Designing a minibinder for nucleoredoxin-like protein 2

The target is nucleoredoxin-like protein 2 from Limulus polyphemus.

Target sequence: MELIKETKLIKRDKSEVEAKEFLRNKDLVGFFFGNRSCPWCLGFTSYLDDIYLKLQKQGASFEVVLISSDDKEEAMFGYMDQMEIGWPAIPFNSDVRQKLIQLYDVQAIPALIVVKKDGTVVTKDGVEELEEKEVEAFSEWSR

Starting binder: GLSHRQKKNIIRPLYDIYREAAALKRLGKKVKKDSELSRALNDRGDRIIDKVYEGIKAVEAYQ

Every structure here, and every gain, loss or lack of effect, is computed rather than measured.

What does Y15->N do to the starting binder, our first template? This tyrosine in helix 1 lies against target W40, G43, F44 and Y47 and hydrogen-bonds to E131. The mutant ranks far worse and cannot be placed reliably on the target. Asparagine is probably too small and polar to cover this aromatic patch.

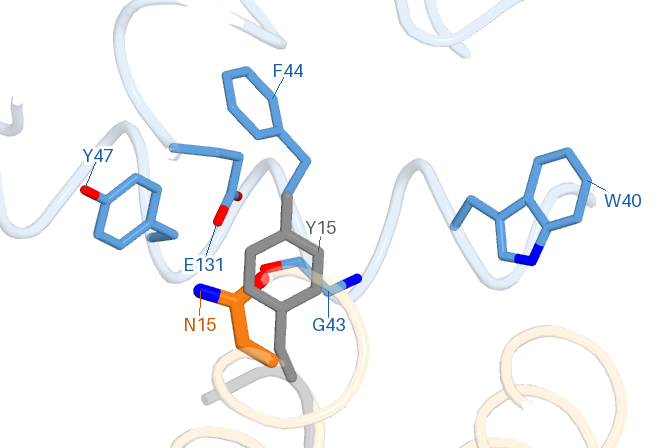
Y15->N, with the old side chain in gray, the new one in orange, and target W40, G43, F44, Y47 and E131 in blue. The close-ups each come from a single predicted structure, whose polar contacts are dashed; the text counts only contacts that most of the models share.

How about I11->V, which shortens a helix 1 residue touching target L42? The swap is predicted to be neutral, and the template stays. Valine still reaches L42, so the missing carbon seems dispensable.

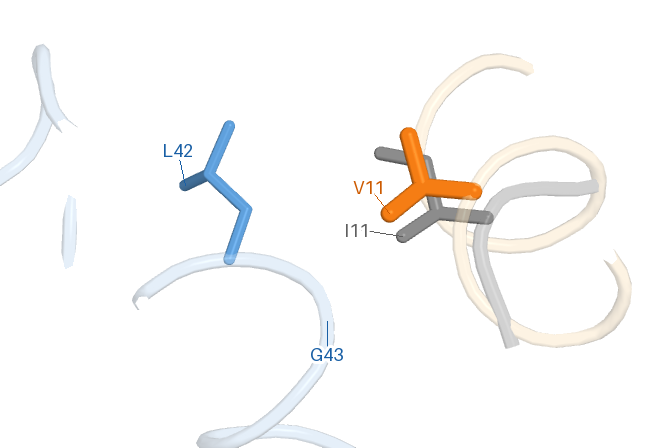
I11->V beside target L42 and G43.

Can Y15->L stand in for the tyrosine that spans target W40, F44 and Y47? Predicted affinity decreases sharply, and no dependable bound arrangement emerges. Being hydrophobic is apparently not enough: leucine lacks the reach and flat face of a ring.

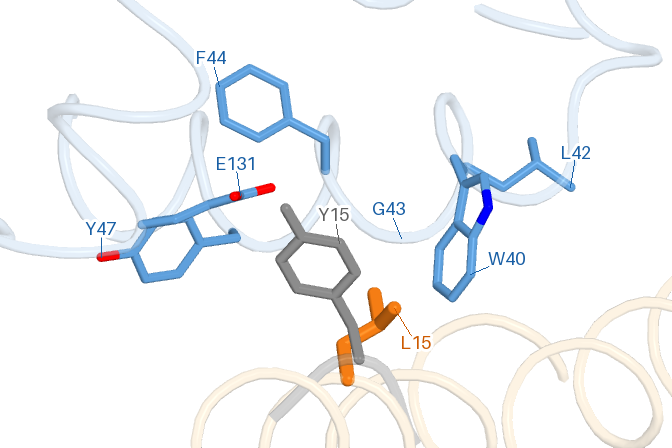
Y15->L laid onto the template's pose, near target W40, F44, Y47 and E131.

What if R19->P, I49->F and Y53->D come together? Binder R19, in helix 1, makes polar contacts with target Y47, E131 and E134. In helix 2, I49 touches target W40, and Y53 touches P39 and W40. The mutant ranks far worse, with its position on the target uncertain. Proline may disrupt the helix, phenylalanine may crowd its neighbors, and aspartate puts charge on a nonpolar surface, but their effects cannot be separated.

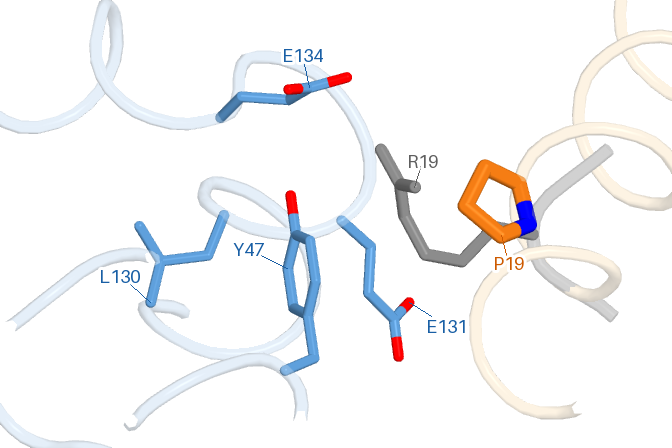
R19->P laid onto the template's pose, with target Y47, L130, E131 and E134.

How does helix 1 take H4->N, K8->H and Y15->Q? H4 touches target Q82, K8 contacts target M83 and pairs with E84, and Y15 covers the aromatic patch. The combination is predicted to be strongly deleterious and yields no trustworthy complex. Earlier mutants make the lost tyrosine a suspect, though the other swaps may contribute.

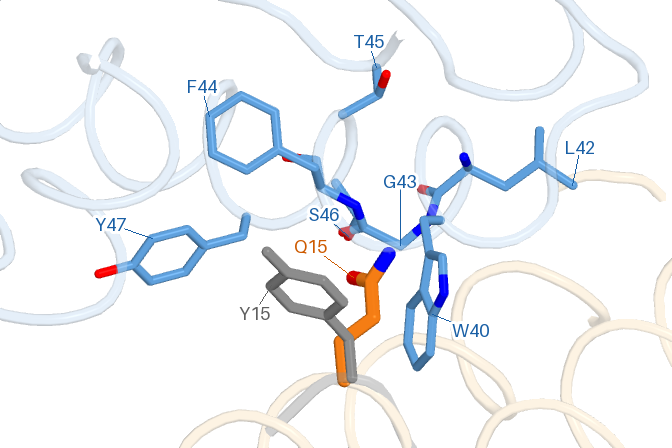
Y15->Q overlaid on the template's pose, near target W40, G43, F44 and Y47.

What happens with E60->M, where a helix 2 glutamate rests against target L42? Predicted affinity increases, and this mutant becomes the template. Methionine keeps L42 and adds target S37, C38 and P39, while binder K8 gains a salt bridge to target D49. A flexible, nonpolar chain probably suits this uncharged surface better than a carboxylate does.

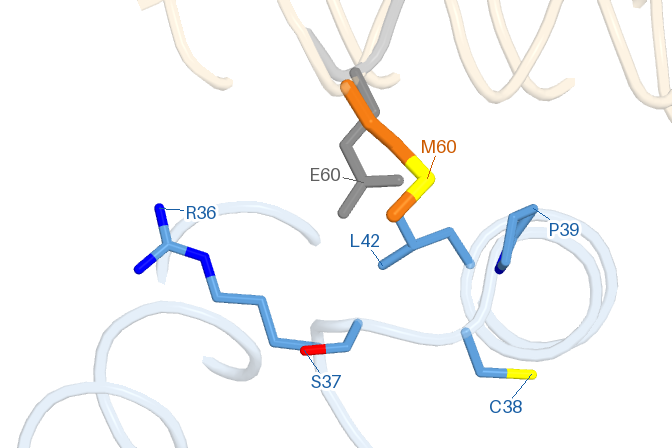
E60->M with target R36, S37, C38, P39 and L42.

What does Y53->N do to the helix 2 contact with target P39 and W40? It is expected to hurt a great deal. Asparagine keeps P39 but loses W40, and several contacts shift elsewhere. The tyrosine's broad face likely matters because it meets both target rings at once.

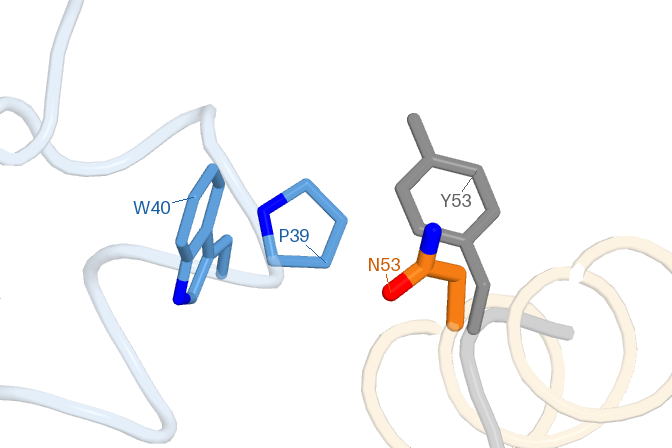
Y53->N beside target P39 and W40.

How does Y15->E fare in place of the ring that touches the aromatic patch and target E131? It ranks far worse, and no convincing binding mode is found. Besides removing the ring, the swap would bring a negative charge near E131, a plausible extra cost.

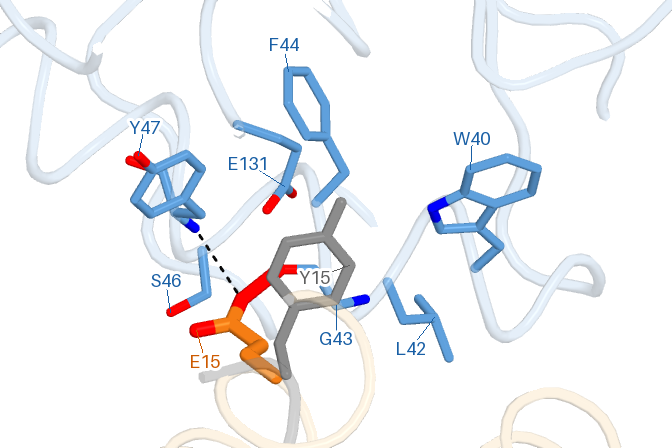
Y15->E with target W40, G43, F44, Y47 and E131.

What about R26->I, which replaces a helix 1 arginine salt-bridged to target E132? The swap is predicted to be harmful. Isoleucine makes no lasting contact with the target, and binder K8 also loses its bridge to target E84. This site probably calls for length and positive charge.

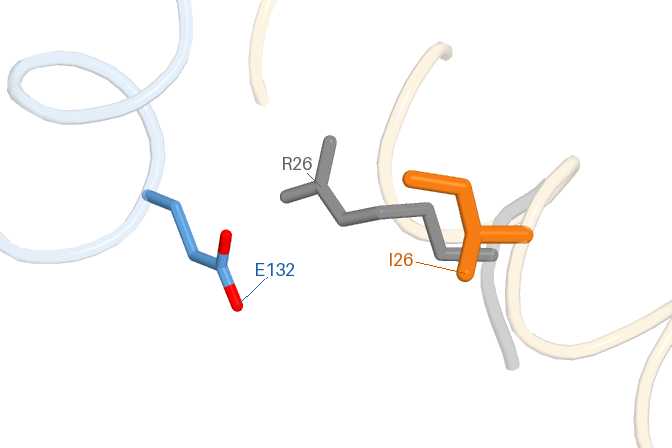
R26->I near target E132.

What follows from Y18->K, at a helix 1 tyrosine lying against target W40 and E131? The mutant ranks better and becomes the template. Lysine still touches W40 and now forms a salt bridge with E131. Its hydrocarbon stem seems to serve the tryptophan while its charged tip serves the glutamate.

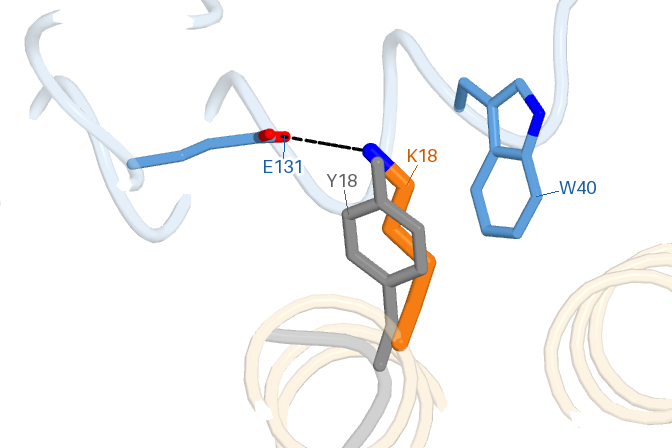
Y18->K with target W40 and E131.

Does K57->I matter, where a helix 2 lysine touches target P39? Predicted affinity is about the same, so the template keeps lysine. Isoleucine also touches P39, suggesting that this contact needs no charge.

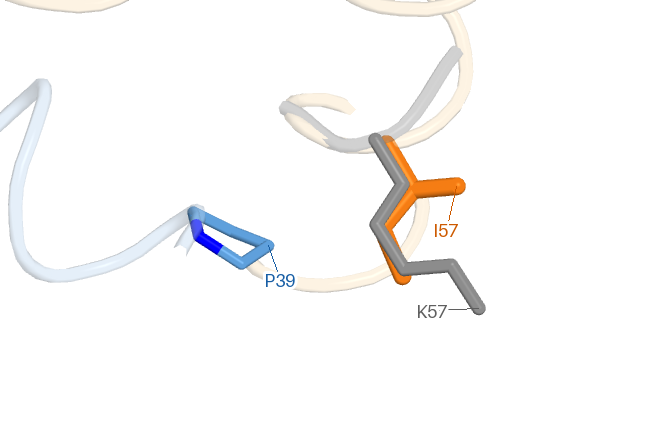
K57->I beside target P39.

What do R12->H, Y15->S and R19->M do together in helix 1? Binder R12 hydrogen-bonds to target S46 and pairs with D50, Y15 covers the aromatic patch, and R19 links to target Y47, E131 and E134. Predicted affinity decreases greatly. Histidine still meets S46 and D50, and methionine meets Y47 and E131, but both arginines' salt bridges are gone. Serine reaches only target G43. Lost charge and lost aromatic packing could each contribute.

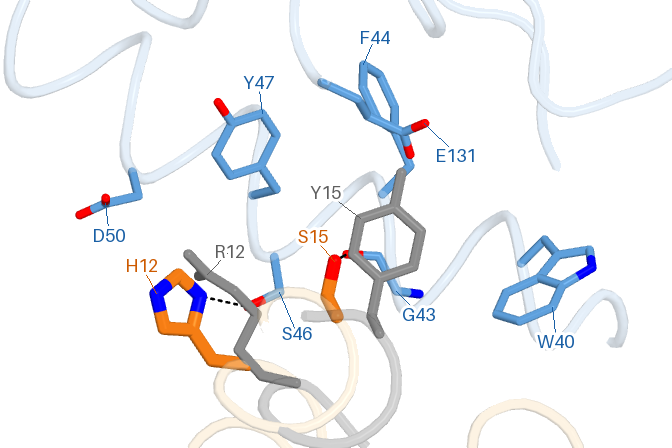
Y15->S and R12->H with target W40, G43, S46, Y47, D50 and E131.

What of G28->A, at a helix 1 position with no persistent target contact? It is predicted to be harmless, but is not carried forward. Alanine stays clear of the target too, and its usual preference for helices brings no evident gain.

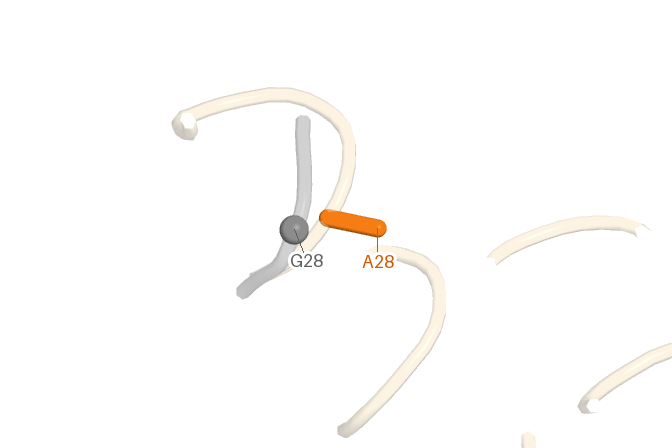
G28->A, with no target residue close enough to be drawn.

How do H4->N, Q6->E and K33->P fare as a set? In helix 1, H4 touches target Q82, while neither nearby Q6 nor the binder's loop residue K33 engages the target. The set is predicted to be beneficial and becomes the template. N4 stays against Q82 and adds a hydrogen bond through its own backbone, while E6 and P33 remain outside the interface. The new bond or a stiffer loop might help, but no single swap can be credited.

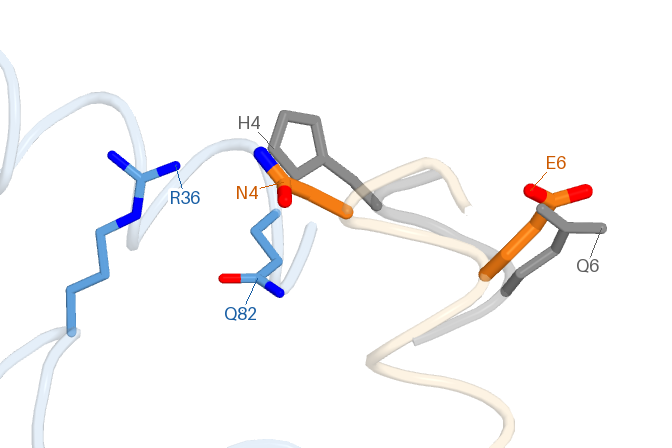
H4->N and Q6->E with target R36 and Q82.

Does the shift in branching in I49->L affect the helix 2 contact with target W40? The mutant ranks worse. Leucine still touches W40, and hydrogen bonds are both gained and lost elsewhere, so the contacts offer no clear explanation.

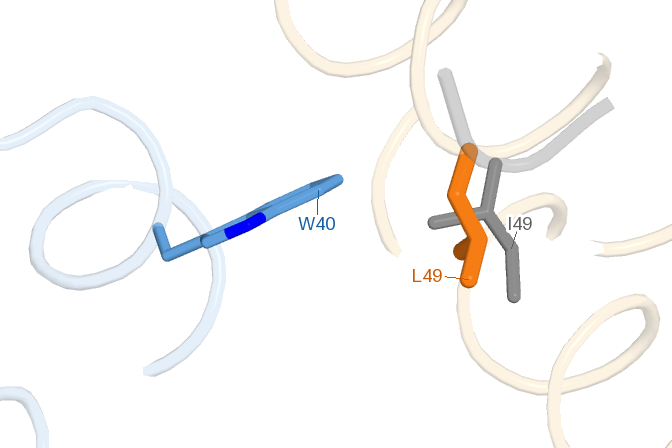
I49->L beside target W40.

What does Y15->F do by removing the hydroxyl that bonds to target E131? It is predicted to be neutral, and tyrosine stays in the template. Phenylalanine loses the hydrogen bond but still meets target W40, G43, F44, Y47 and E131. Set beside the asparagine, leucine and glutamate mutants, this points to the ring as the important feature.

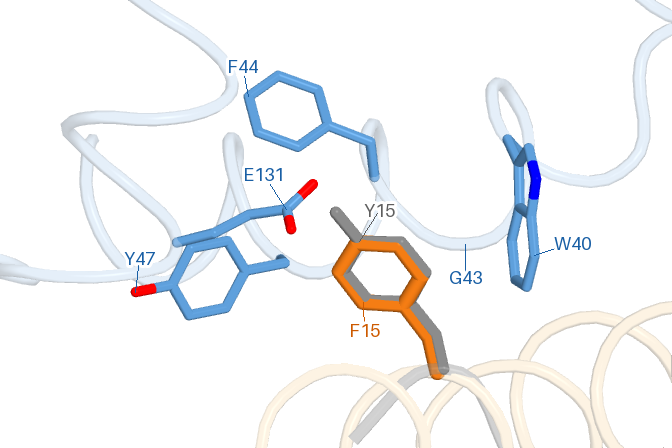
Y15->F with target W40, G43, F44, Y47 and E131.

How about K18->A, which trims the helix 1 lysine touching target W40 and paired with E131? The swap is predicted to be very harmful. Alanine keeps contact with W40, but the salt bridge disappears, and binder V52 and I56 lose touch with W40. Tyrosine and lysine both reach E131, so length probably matters here as well as charge.

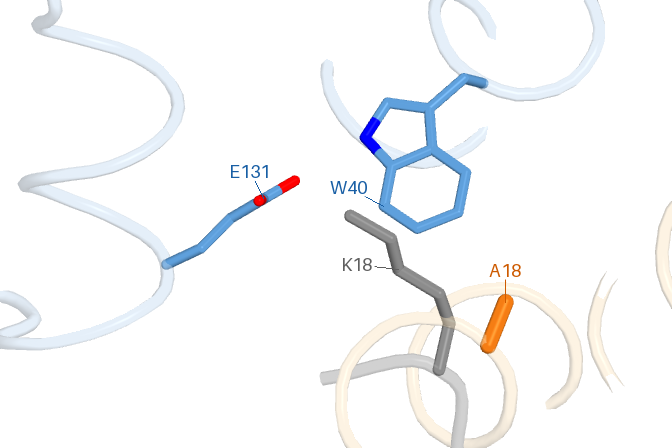
K18->A with target W40 and E131.

The best design carries H4->N, Q6->E, Y18->K, K33->P and E60->M. It ranks far better than the start, and its interface is predicted with confidence.

Final binder: GLSNREKKNIIRPLYDIKREAAALKRLGKKVKPDSELSRALNDRGDRIIDKVYEGIKAVMAYQ

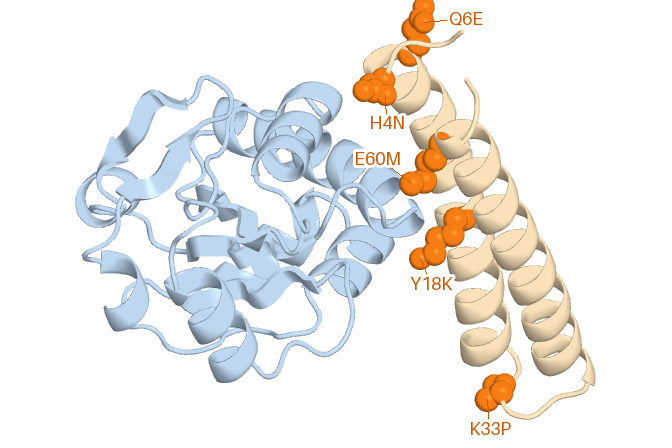
The final complex, with the target in pale blue, the binder in pale orange, and side chains that differ from the start as orange spheres.

The predictions favor a binder that covers the target's nonpolar surface around P39, W40, F44 and Y47. Binder position 15 needs an aromatic ring, either tyrosine or phenylalanine. Position 53 does much better with tyrosine than asparagine, 49 prefers isoleucine to leucine, and 60 prefers methionine to glutamate. There is more freedom at 11, 28 and 57, which accept valine, alanine and isoleucine, respectively.

Around that core, the predictions favor long, positive side chains facing the target's acids: binder K18 for E131 and binder R26 for E132. Binder R12 and R19 pair similarly with target D50 and E134, though neither is tested alone, and binder N4, E6 and P33 are supported only as a group. The swaps to avoid are those that remove the ring at 15, put a small polar residue at 53, cut back the side chain at 18, or trade the charge at 26 for a shorter hydrophobic group.